An aspartate lay at the heart of this binding site, on a strand where both its charged side chain and its backbone were open to a partner. It belonged to a bacterial YgiT-type zinc finger domain-containing protein, the target of a designed nanobody. All structures and binding effects here are model predictions, not experimental findings.

Target: MKITKSHNLCPLCGGTKKKGKTIFAVDLGFGVVVVREVPATVCSQCGADWIGDSVAKKLEKIVEEARKRHNLVEVMSLSK

Starting nanobody: QVQLVESGGGLVQAGGSLRLSCAASGATGILRAMTWFRQAPGKEREFVAAVNLNGGSTTYLPSVKGRFTISRDNAKNTVYLQMSSLKPEDTAVYYCGGSYNSGVLPDDDNGYWGQGTQVTVSS

Modelled complex:
């Protein structure tokens, strides 16, 4: 079951959601992984993002490989 | 993929307390937030509480603020919802959500959901 009022409106602030790019960052405890140029729907008002499942699967692989390396910081771009 | 399993639901008298747990497994490193929702019969699913996994900030539905507390373990794989001063209006199926979005609310295309645990508060 969904929690929605409108597919085009941000449920957090009521702003318009638009396709764009976002920065995806997670803290793994031992380090931080940052992935730039991530396709997403982004709220034009508050900047919240929604990442599609296919992109999320790519991010899962990136994060799991980064977990194995145990670096303090990794920064990369999906567009490269 | 991420799997979420809720537990700790049950029957409790008004004024009582209950602690829900949500255990996350699989590729949990992708998660940026974990969230509790609830749905009462005949009502839309509503947001209850969320914790941001990158900084630990919390957000609550106003009607539960001060009564419910969301927390997580040090491994960040389990999230809890401590419910106190329970009221009959808190009766619902409580769902755990996990999000790879920066928003705290997963939707059908962008997150993971558990199967839910029933909470019933008798008067």
């Amino acid at each position: 079951m969904k929690i929605t009022k409108s597919h085009n409106l941000c449920p957090l602030c009521g702003g318009t959601k638009k396709k764009g790019k976002t920065i995806f960052a997670v803290d793994l405890g031992f380090g931080v992984v940052v992935v730039r140029e991530v396709p997403a729907t982004v709220c034009s008002q508050c900047g919240a993002d929604w990442i599609g499942d296919s992109v999320a699967k790519k991010l899962e692989k990136i994060v799991e490989e980064a977990r194995k390396r145990h670096n303090l910081v990794e920064v990369m771009s999906l567009s490269k | 993929q991420v799997q979420l399993v809720e537990s700790g639901g049950g029957l409790v008298q008004a004024g009582g307390s209950l602690r829900l747990s949500c255990a996350a497994s699989g590729a949990t490193g992708i998660l940026r937030a974990m969230t509790w929702f609830r749905q009462a019969p005949g009502k839309e699913r509503e947001f209850v509480a969320a914790v941001n996994l990158n900084g630990g900030s919390t957000t609550y539905l106003p009607s539960v603020k001060g009564r419910f507390t969301i927390s997580r373990d040090n491994a960040k794989n389990t999230v809890y919802l401590q419910m106190s001063s329970l009221k009959p209006e808190d009766t619902a199926v409580y769902y755990c959500g996990g999000s790879y979005n920066s928003g705290v609310l997963p939707d059908d295309d962008n997150g993971y959901w558990g199967q839910g645990t029933q909470v019933t508060v008798s008067s």

Numbering runs sequentially along each chain, without an antibody scheme. That aspartate, target Asp49, formed a salt bridge with Arg32 in the nanobody's CDR1 loop and hydrogen bonds with Ser102 in CDR3. Each trial changed the parent, meaning the best nanobody so far.

## Trial 1: Along CDR3

With Tyr100 to Phe, Ser102 to Asn and Asp108 to Asn, predicted binding diminished sharply. No reliable pose emerged. Tyr100 had hydrogen-bonded to target Asp53, which Phe's side chain cannot do, and Asn may have fitted poorly against target Asp49. Asp108 had no steady contact.

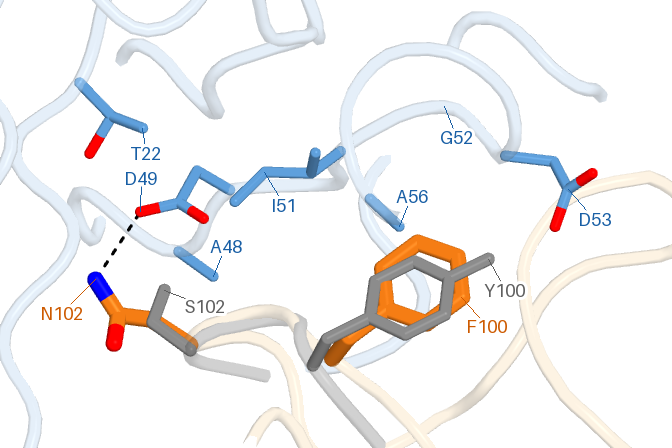
Tyr100 to Phe and Ser102 to Asn near target Asp49 and Asp53, with old side chains gray, new ones orange and target residues blue. Only one of the repeated predictions is pictured each time, with dashes for its possible hydrogen bonds; the text follows the consensus of the predictions, so the two can differ.

## Trial 2: Larger side chains

Against the parent, Thr28 to Glu, Gly29 to Phe and Ser102 to Tyr lowered predicted affinity. The complex could not be placed confidently. Both CDR1 residues had only grazed the target near its Arg67, whereas Ser102 had been closely bonded to target Asp49, where a ring may not fit.

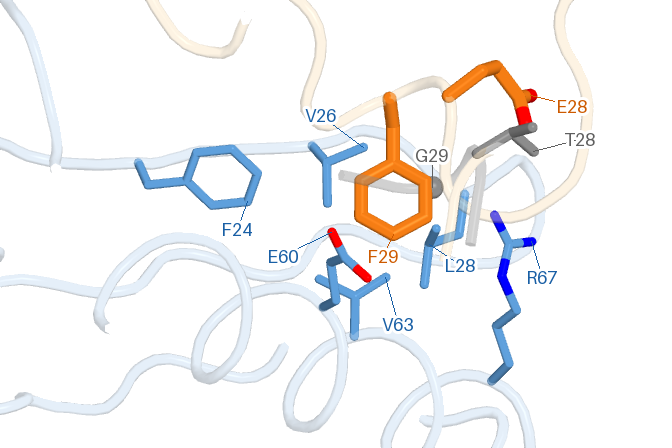
Gly29 to Phe and Thr28 to Glu near target Val63 and Arg67.

## Trial 3: CDR2 and CDR3

Modeling suggested that, with Asn52 to Leu, Asn101 to Ser and Ser102 to Thr, the nanobody gained substantial affinity. This became the parent.

Ser101 still packed against target Trp50 and bonded to the backbone of target Ile51, while Thr102 preserved the backbone pairing with target Asp49. Nanobody position 52 made no steady contact either way. Threonine favors strand geometry and might have steadied the pairing, but the contacts alone did not explain the gain.

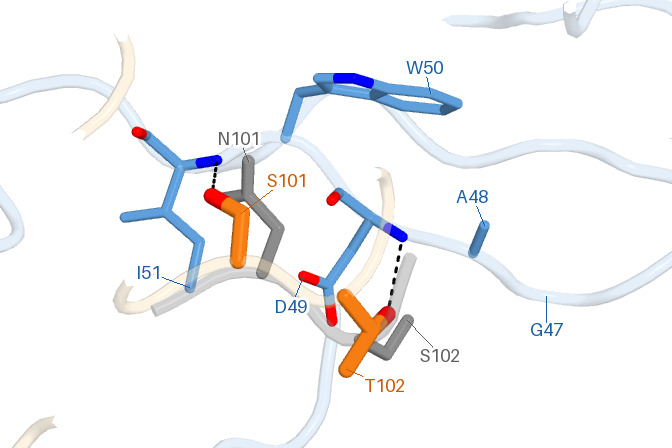
Ser102 to Thr and Asn101 to Ser beside target Asp49, Trp50 and Ile51.

## Trial 4: Positions 32, 100 and 105

My read on Arg32 to Pro, Tyr100 to His and Leu105 to Ile: probably a large loss in predicted affinity. The pose became uncertain. Proline could not replace Arg32's salt bridge, and histidine may have fallen short of target Asp53. Leu105 had rested against target Pro11 and Leu12.

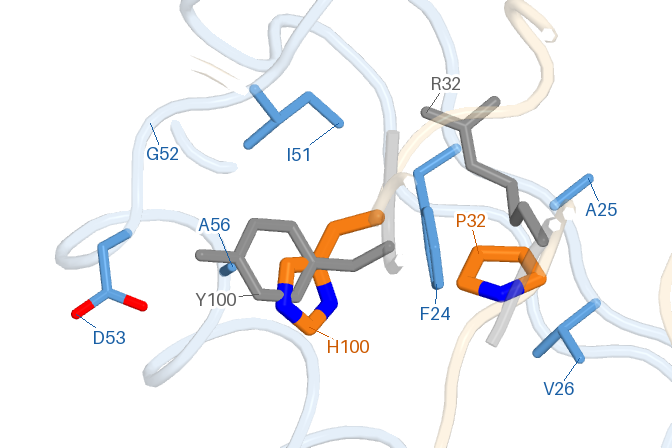
Tyr100 to His and Arg32 to Pro near target Phe24, Val26 and Asp53.

## Trial 5: CDR1 and late CDR3

With Gly29 to Ser, Asp109 to Glu and Asn110 to Pro, predicted binding was essentially preserved. The parent stayed. Ser29 added a hydrogen bond to target Arg67, Pro110 lost a faint touch on target Trp50 and Ile51, and position 109 remained unengaged. The effects may have been small or offsetting.

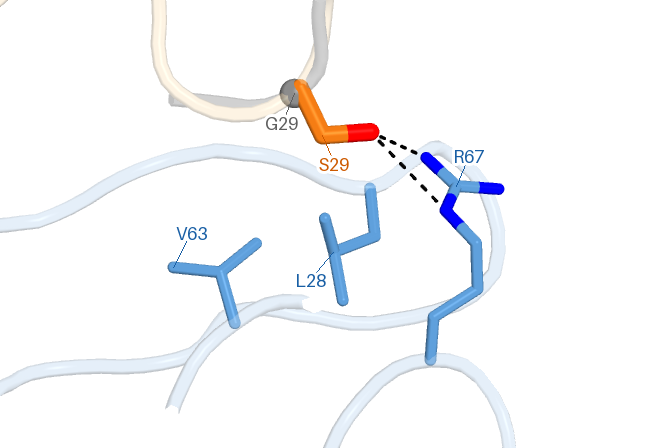
Gly29 to Ser near target Leu28, Val63 and Arg67.

## Trial 6: Positions 103, 105 and 112

Relative to the parent, Gly103 to Ala, Leu105 to Ile and Tyr112 to Pro greatly lowered predicted affinity. Ala103 packed against target Trp50 but lacked glycine's backbone hydrogen bond to it, and Pro112 gave up tyrosine's bond to target Glu60. Ile105 kept leucine's packing and gained a backbone bond to target Trp50. The added contacts apparently did not compensate.

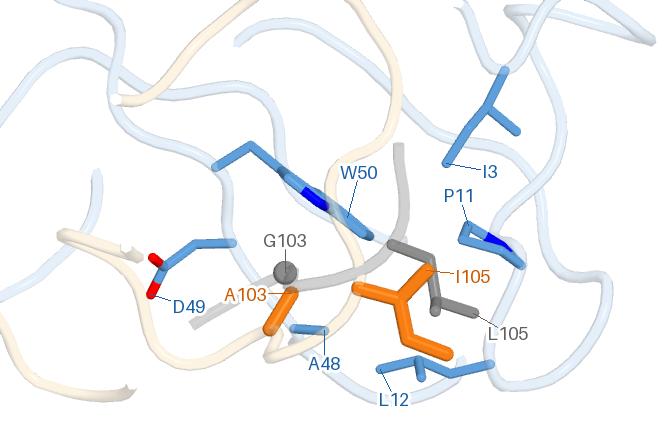
Leu105 to Ile and Gly103 to Ala near target Pro11, Leu12 and Trp50.

## Trial 7: Moving charges

Modeling suggested that, upon Arg32 to Gly, Thr102 to Asp and Leu105 to Arg, the nanobody lost much of its affinity. No convincing pose remained. Removing the positive partner of target Asp49 while placing a negative charge beside it plausibly caused repulsion. Arg105 also put charge where leucine had made nonpolar contacts.

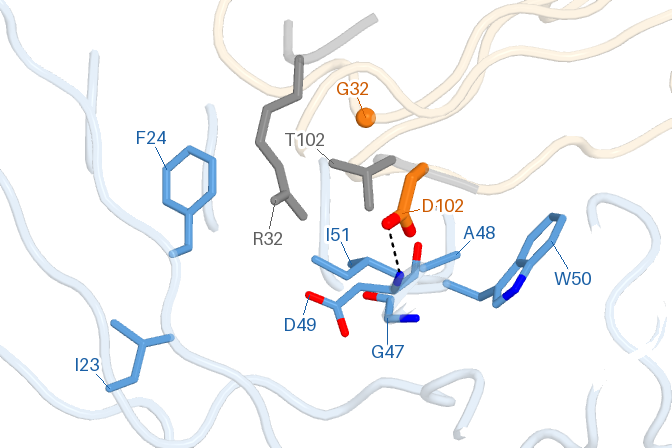
Thr102 to Asp and Arg32 to Gly near target Phe24 and Asp49.

## Trial 8: Two lysines and a serine

For Gly29 to Lys, Gly103 to Ser and Leu105 to Lys, my read of the prediction was a steep loss. Yet Lys29 packed against target Leu28, Lys105 added a bond to target Pro11's backbone, and Ser103 bonded to target Asp49 and Trp50. Glycine's backbone bond to that tryptophan disappeared, hinting that backbone fit mattered more than extra contacts.

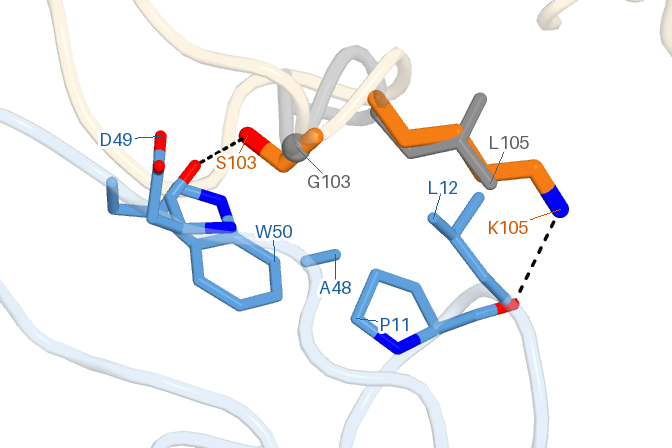
Gly103 to Ser and Leu105 to Lys near target Pro11, Asp49 and Trp50.

## Trial 9: Positions 30, 102 and 105

With Ile30 to Phe, Thr102 to Val and Leu105 to Glu, modeled binding fell sharply. The model settled on no pose. Ile30 had nestled against target Phe24, Leu59 and Glu60, perhaps too snugly for a ring. Val102 lacked threonine's hydroxyl, and Glu105 brought charge to a nonpolar patch.

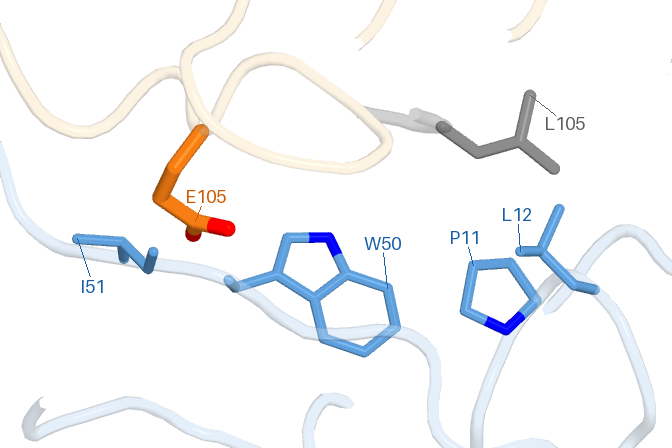
Leu105 to Glu, laid onto the parent's pose, near target Pro11, Leu12 and Trp50.

## Trial 10: Around the aspartate

Compared with the parent, Arg32 to Tyr, Thr102 to Lys and Gly103 to Val cut predicted affinity heavily. All three positions had bonded to target Asp49, and the variant had no dependable pose. Lysine's charge evidently could not rescue a combination that removed the original salt bridge and may have crowded the strand.

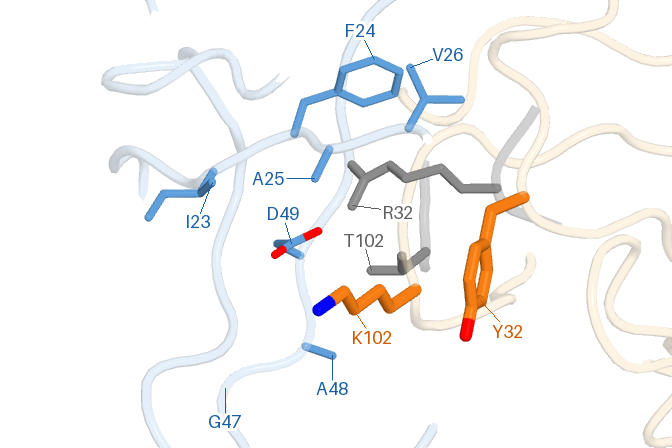
Thr102 to Lys and Arg32 to Tyr near target Phe24, Val26 and Asp49.

## Trial 11: Positions 29, 33 and 105

Modeling suggested that, with Gly29 to Ser, Ala33 to Arg and Leu105 to Asp, the nanobody gained affinity. All three were carried into the new parent.

Ser29 again bonded to target Arg67, while Arg33, like alanine, made no steady contact. Asp105 abandoned target Pro11 and Leu12 and only brushed target Trp50. CDR3 seemed to resettle: Pro106 now packed against target Pro11, Val104's backbone bonded to target Trp50, and Asn110 bonded to target Ile51's backbone. No single change could be credited.

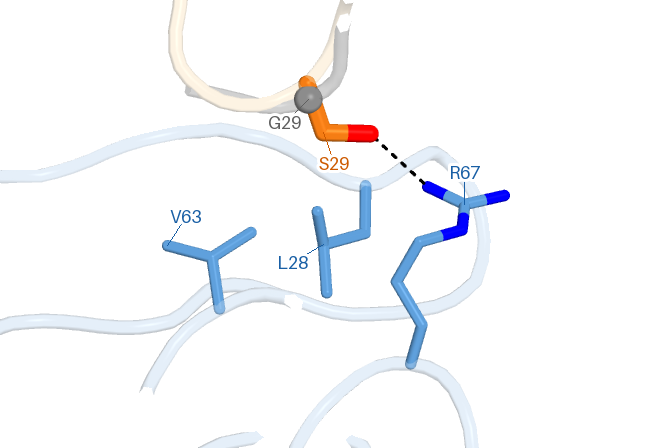
Gly29 to Ser beside target Leu28, Val63 and Arg67.

## Trial 12: Positions 102, 104 and 110

My read on Thr102 to Ser, Val104 to Pro and Asn110 to Asp: probably a large drop in modeled affinity. Ser102 matched threonine's bonds to target Asp49, and Pro104 added packing against target Pro11 and Leu12. Asp110, however, lost the bond to target Ile51's backbone, possibly because a carboxylate cannot donate hydrogen bonds as an amide does.

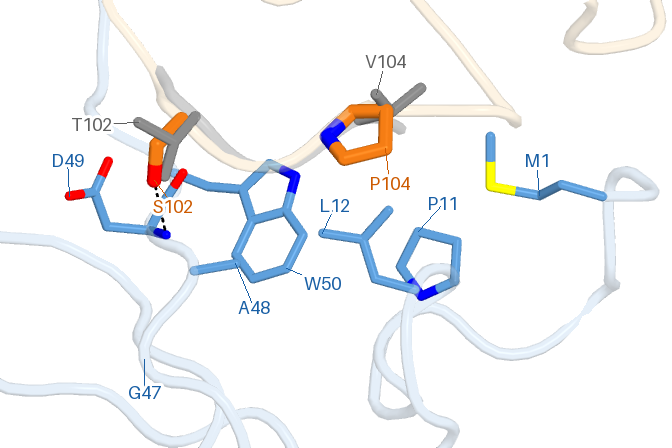
Thr102 to Ser and Val104 to Pro near target Pro11, Leu12 and Asp49.

## Trial 13: Three nonpolar replacements

With Leu31 to Met, Tyr100 to Val and Asp105 to Ile, predicted binding diminished. Val100 kept touching target Ala56 and picked up target Phe24, but lost tyrosine's packing on target Ile51 and bond to target Asp53, a plausible cost. Met31 and Ile105 lost their predecessors' faint contacts, and Gly103's backbone bond to target Trp50 vanished.

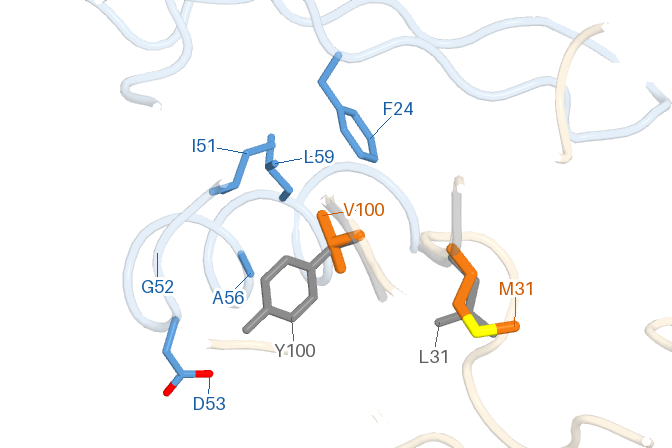
Tyr100 to Val and Leu31 to Met near target Phe24, Ile51 and Asp53.

## Trial 14: Three amides

Against the parent, Ser101 to Asn, Thr102 to Gln and Asp107 to Asn lowered predicted affinity steeply. Asn101 kept serine's contacts, and position 107 stayed peripheral. Gln102 retained the backbone pairing with target Asp49 but not the hydroxyl's bonds. Nanobody Gly103 and Asn110 also lost bonds, suggesting a disturbed loop.

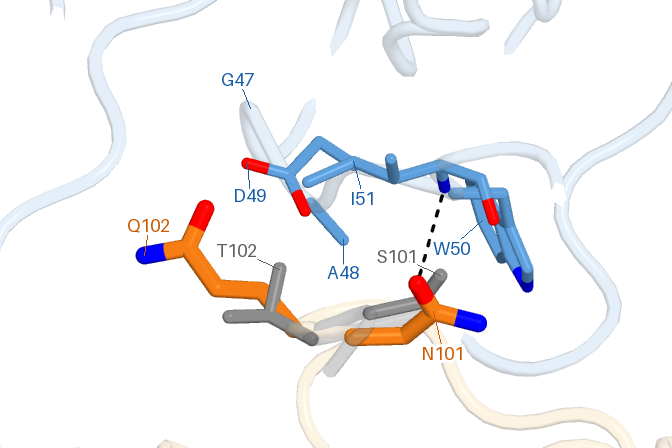
Thr102 to Gln and Ser101 to Asn beside target Ala48, Asp49 and Trp50.

## Trial 15: One change per loop

Modeling suggested that, upon Ile30 to Asn, Thr59 to Phe and Tyr100 to Glu, the nanobody lost substantial affinity. Its placement was unresolved. Asn30 was a polar substitute in a largely greasy spot, and Glu100 may have repelled target Asp53. Phe59 added bulk where CDR2 had touched target Leu12.

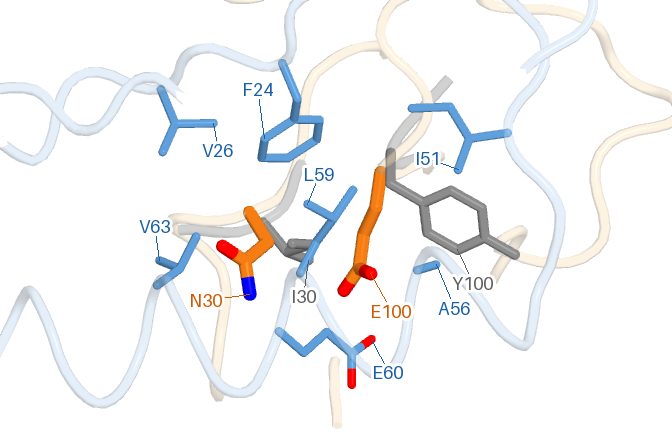
Ile30 to Asn and Tyr100 to Glu, laid onto the parent's pose, near target Phe24, Ile51 and Leu59.

## Trial 16: Positions 32, 105 and 112

For Arg32 to Asp, Asp105 to Glu and Tyr112 to Phe, I read the prediction as a major loss. No trustworthy pose formed. Asp32 reversed the charge facing target Asp49, a likely source of repulsion, and Phe112 lacked the hydroxyl for target Glu60. Asp105 had made little contact.

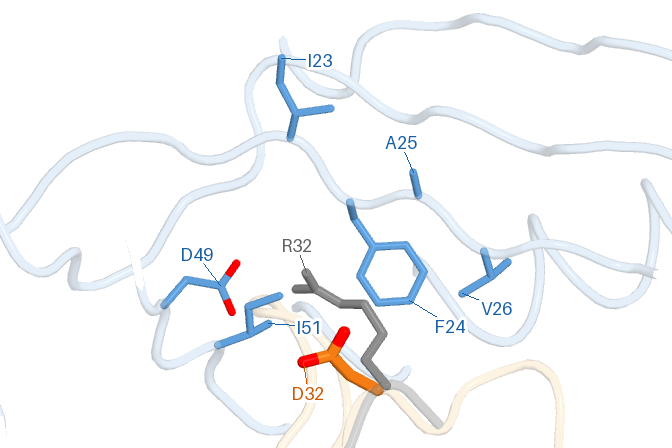
Arg32 to Asp, laid onto the parent's pose, near target Phe24, Val26 and Asp49.

## Trial 17: Conservative swaps

With Leu31 to Val, Ser101 to Thr and Asp105 to Asn, predicted binding weakened. Thr101 packed against target Ile51 but lost serine's bond to its backbone. Val31 lost a slight contact, and Asn105 gained a bond to target Trp50. Farther away, the bonds to target Arg67 and Glu60 disappeared, suggesting a small shift in pose.

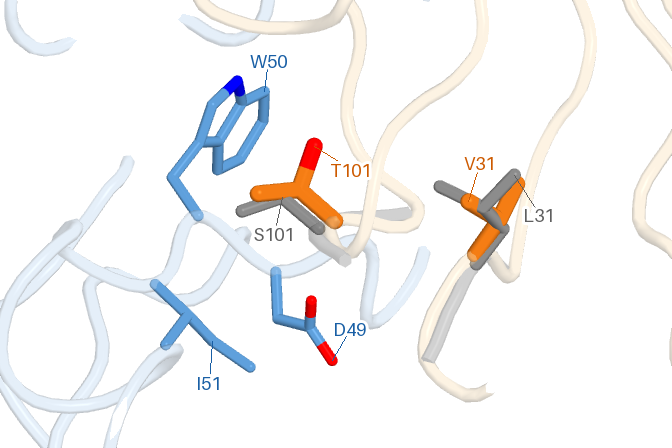
Ser101 to Thr and Leu31 to Val, shown with target Asp49, Trp50 and Ile51.

## Trial 18: Positions 52, 102 and 103

Relative to the parent, Leu52 to Asn, Thr102 to Ser and Gly103 to Ala sharply lowered predicted affinity. Nanobody position 52 stayed unengaged, and Ser102 kept threonine's bonds. Ala103 again traded a backbone bond to target Trp50 for packing, while Val104 and Pro106 lost contacts. The extra methyl may have displaced the loop.

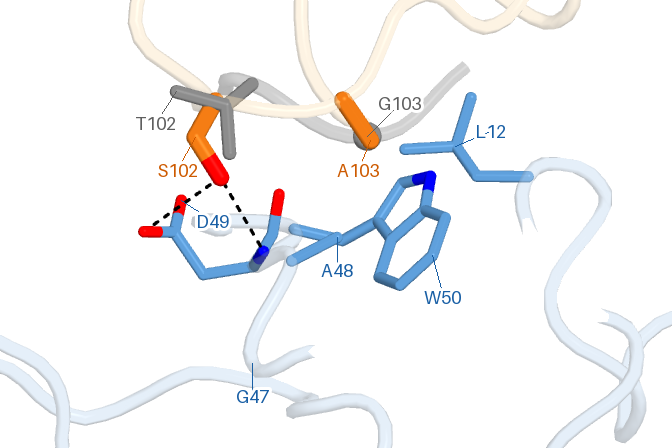
Thr102 to Ser and Gly103 to Ala beside target Asp49 and Trp50.

## Trial 19: Positions 29, 104 and 105

Modeling suggested that, with Ser29 to Ala, Val104 to Pro and Asp105 to Leu, the nanobody lost affinity. Ala29 lacked the hydroxyl that had bonded to target Arg67, and Leu105 found no steady contact. Pro104 packed against target Pro11, Leu12 and Trp50, but nanobody Pro106 lost its hold on the first of these, so the new packing may have been only an exchange.

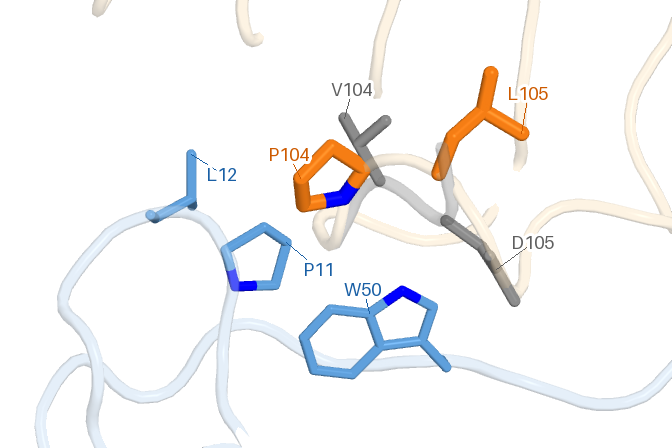
Val104 to Pro and Asp105 to Leu near target Pro11, Leu12 and Trp50.

## What the predictions favored

The best design came from trial 11, with a confidently modeled interface and far better predicted binding than the start. It carried Gly29 to Ser, Ala33 to Arg, Asn52 to Leu, Asn101 to Ser, Ser102 to Thr and Leu105 to Asp.

Final nanobody: QVQLVESGGGLVQAGGSLRLSCAASGATSILRRMTWFRQAPGKEREFVAAVLLNGGSTTYLPSVKGRFTISRDNAKNTVYLQMSSLKPEDTAVYYCGGSYSTGVDPDDDNGYWGQGTQVTVSS

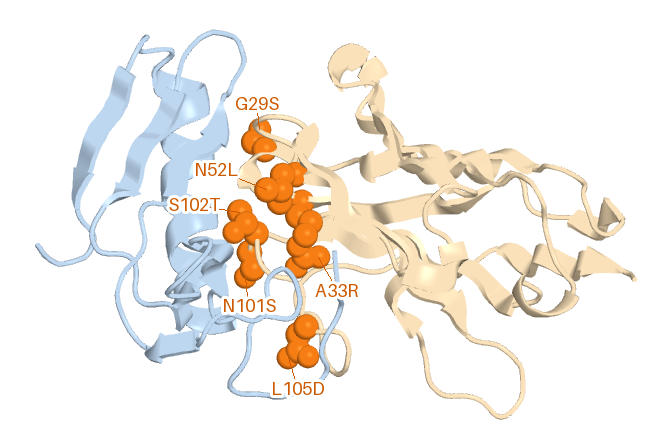
The final complex, with the target pale blue, the nanobody pale orange and side chains that differ from the start as orange spheres.

Because changes always came in threes, each preference was an inference. Above all, the predictions favored a CDR3 lying closely along target Asp49, Trp50 and Ile51, with small hydroxyl-bearing side chains at nanobody positions 101 and 102 (serine, then threonine) and glycine at 103.

Around that core, they favored nanobody Arg32 opposite target Asp49, aliphatic Ile30 against target Phe24 and Leu59, and tyrosines at nanobody positions 100 and 112 for target Asp53 and Glu60. Ser29, Asp105 and Asn110 suited the nanobody's edges, on weaker evidence.

The predictions argued against bulk or charge at nanobody position 102, any side chain at 103, replacing Arg32, and trading hydrogen bonds along the target's strand for extra packing.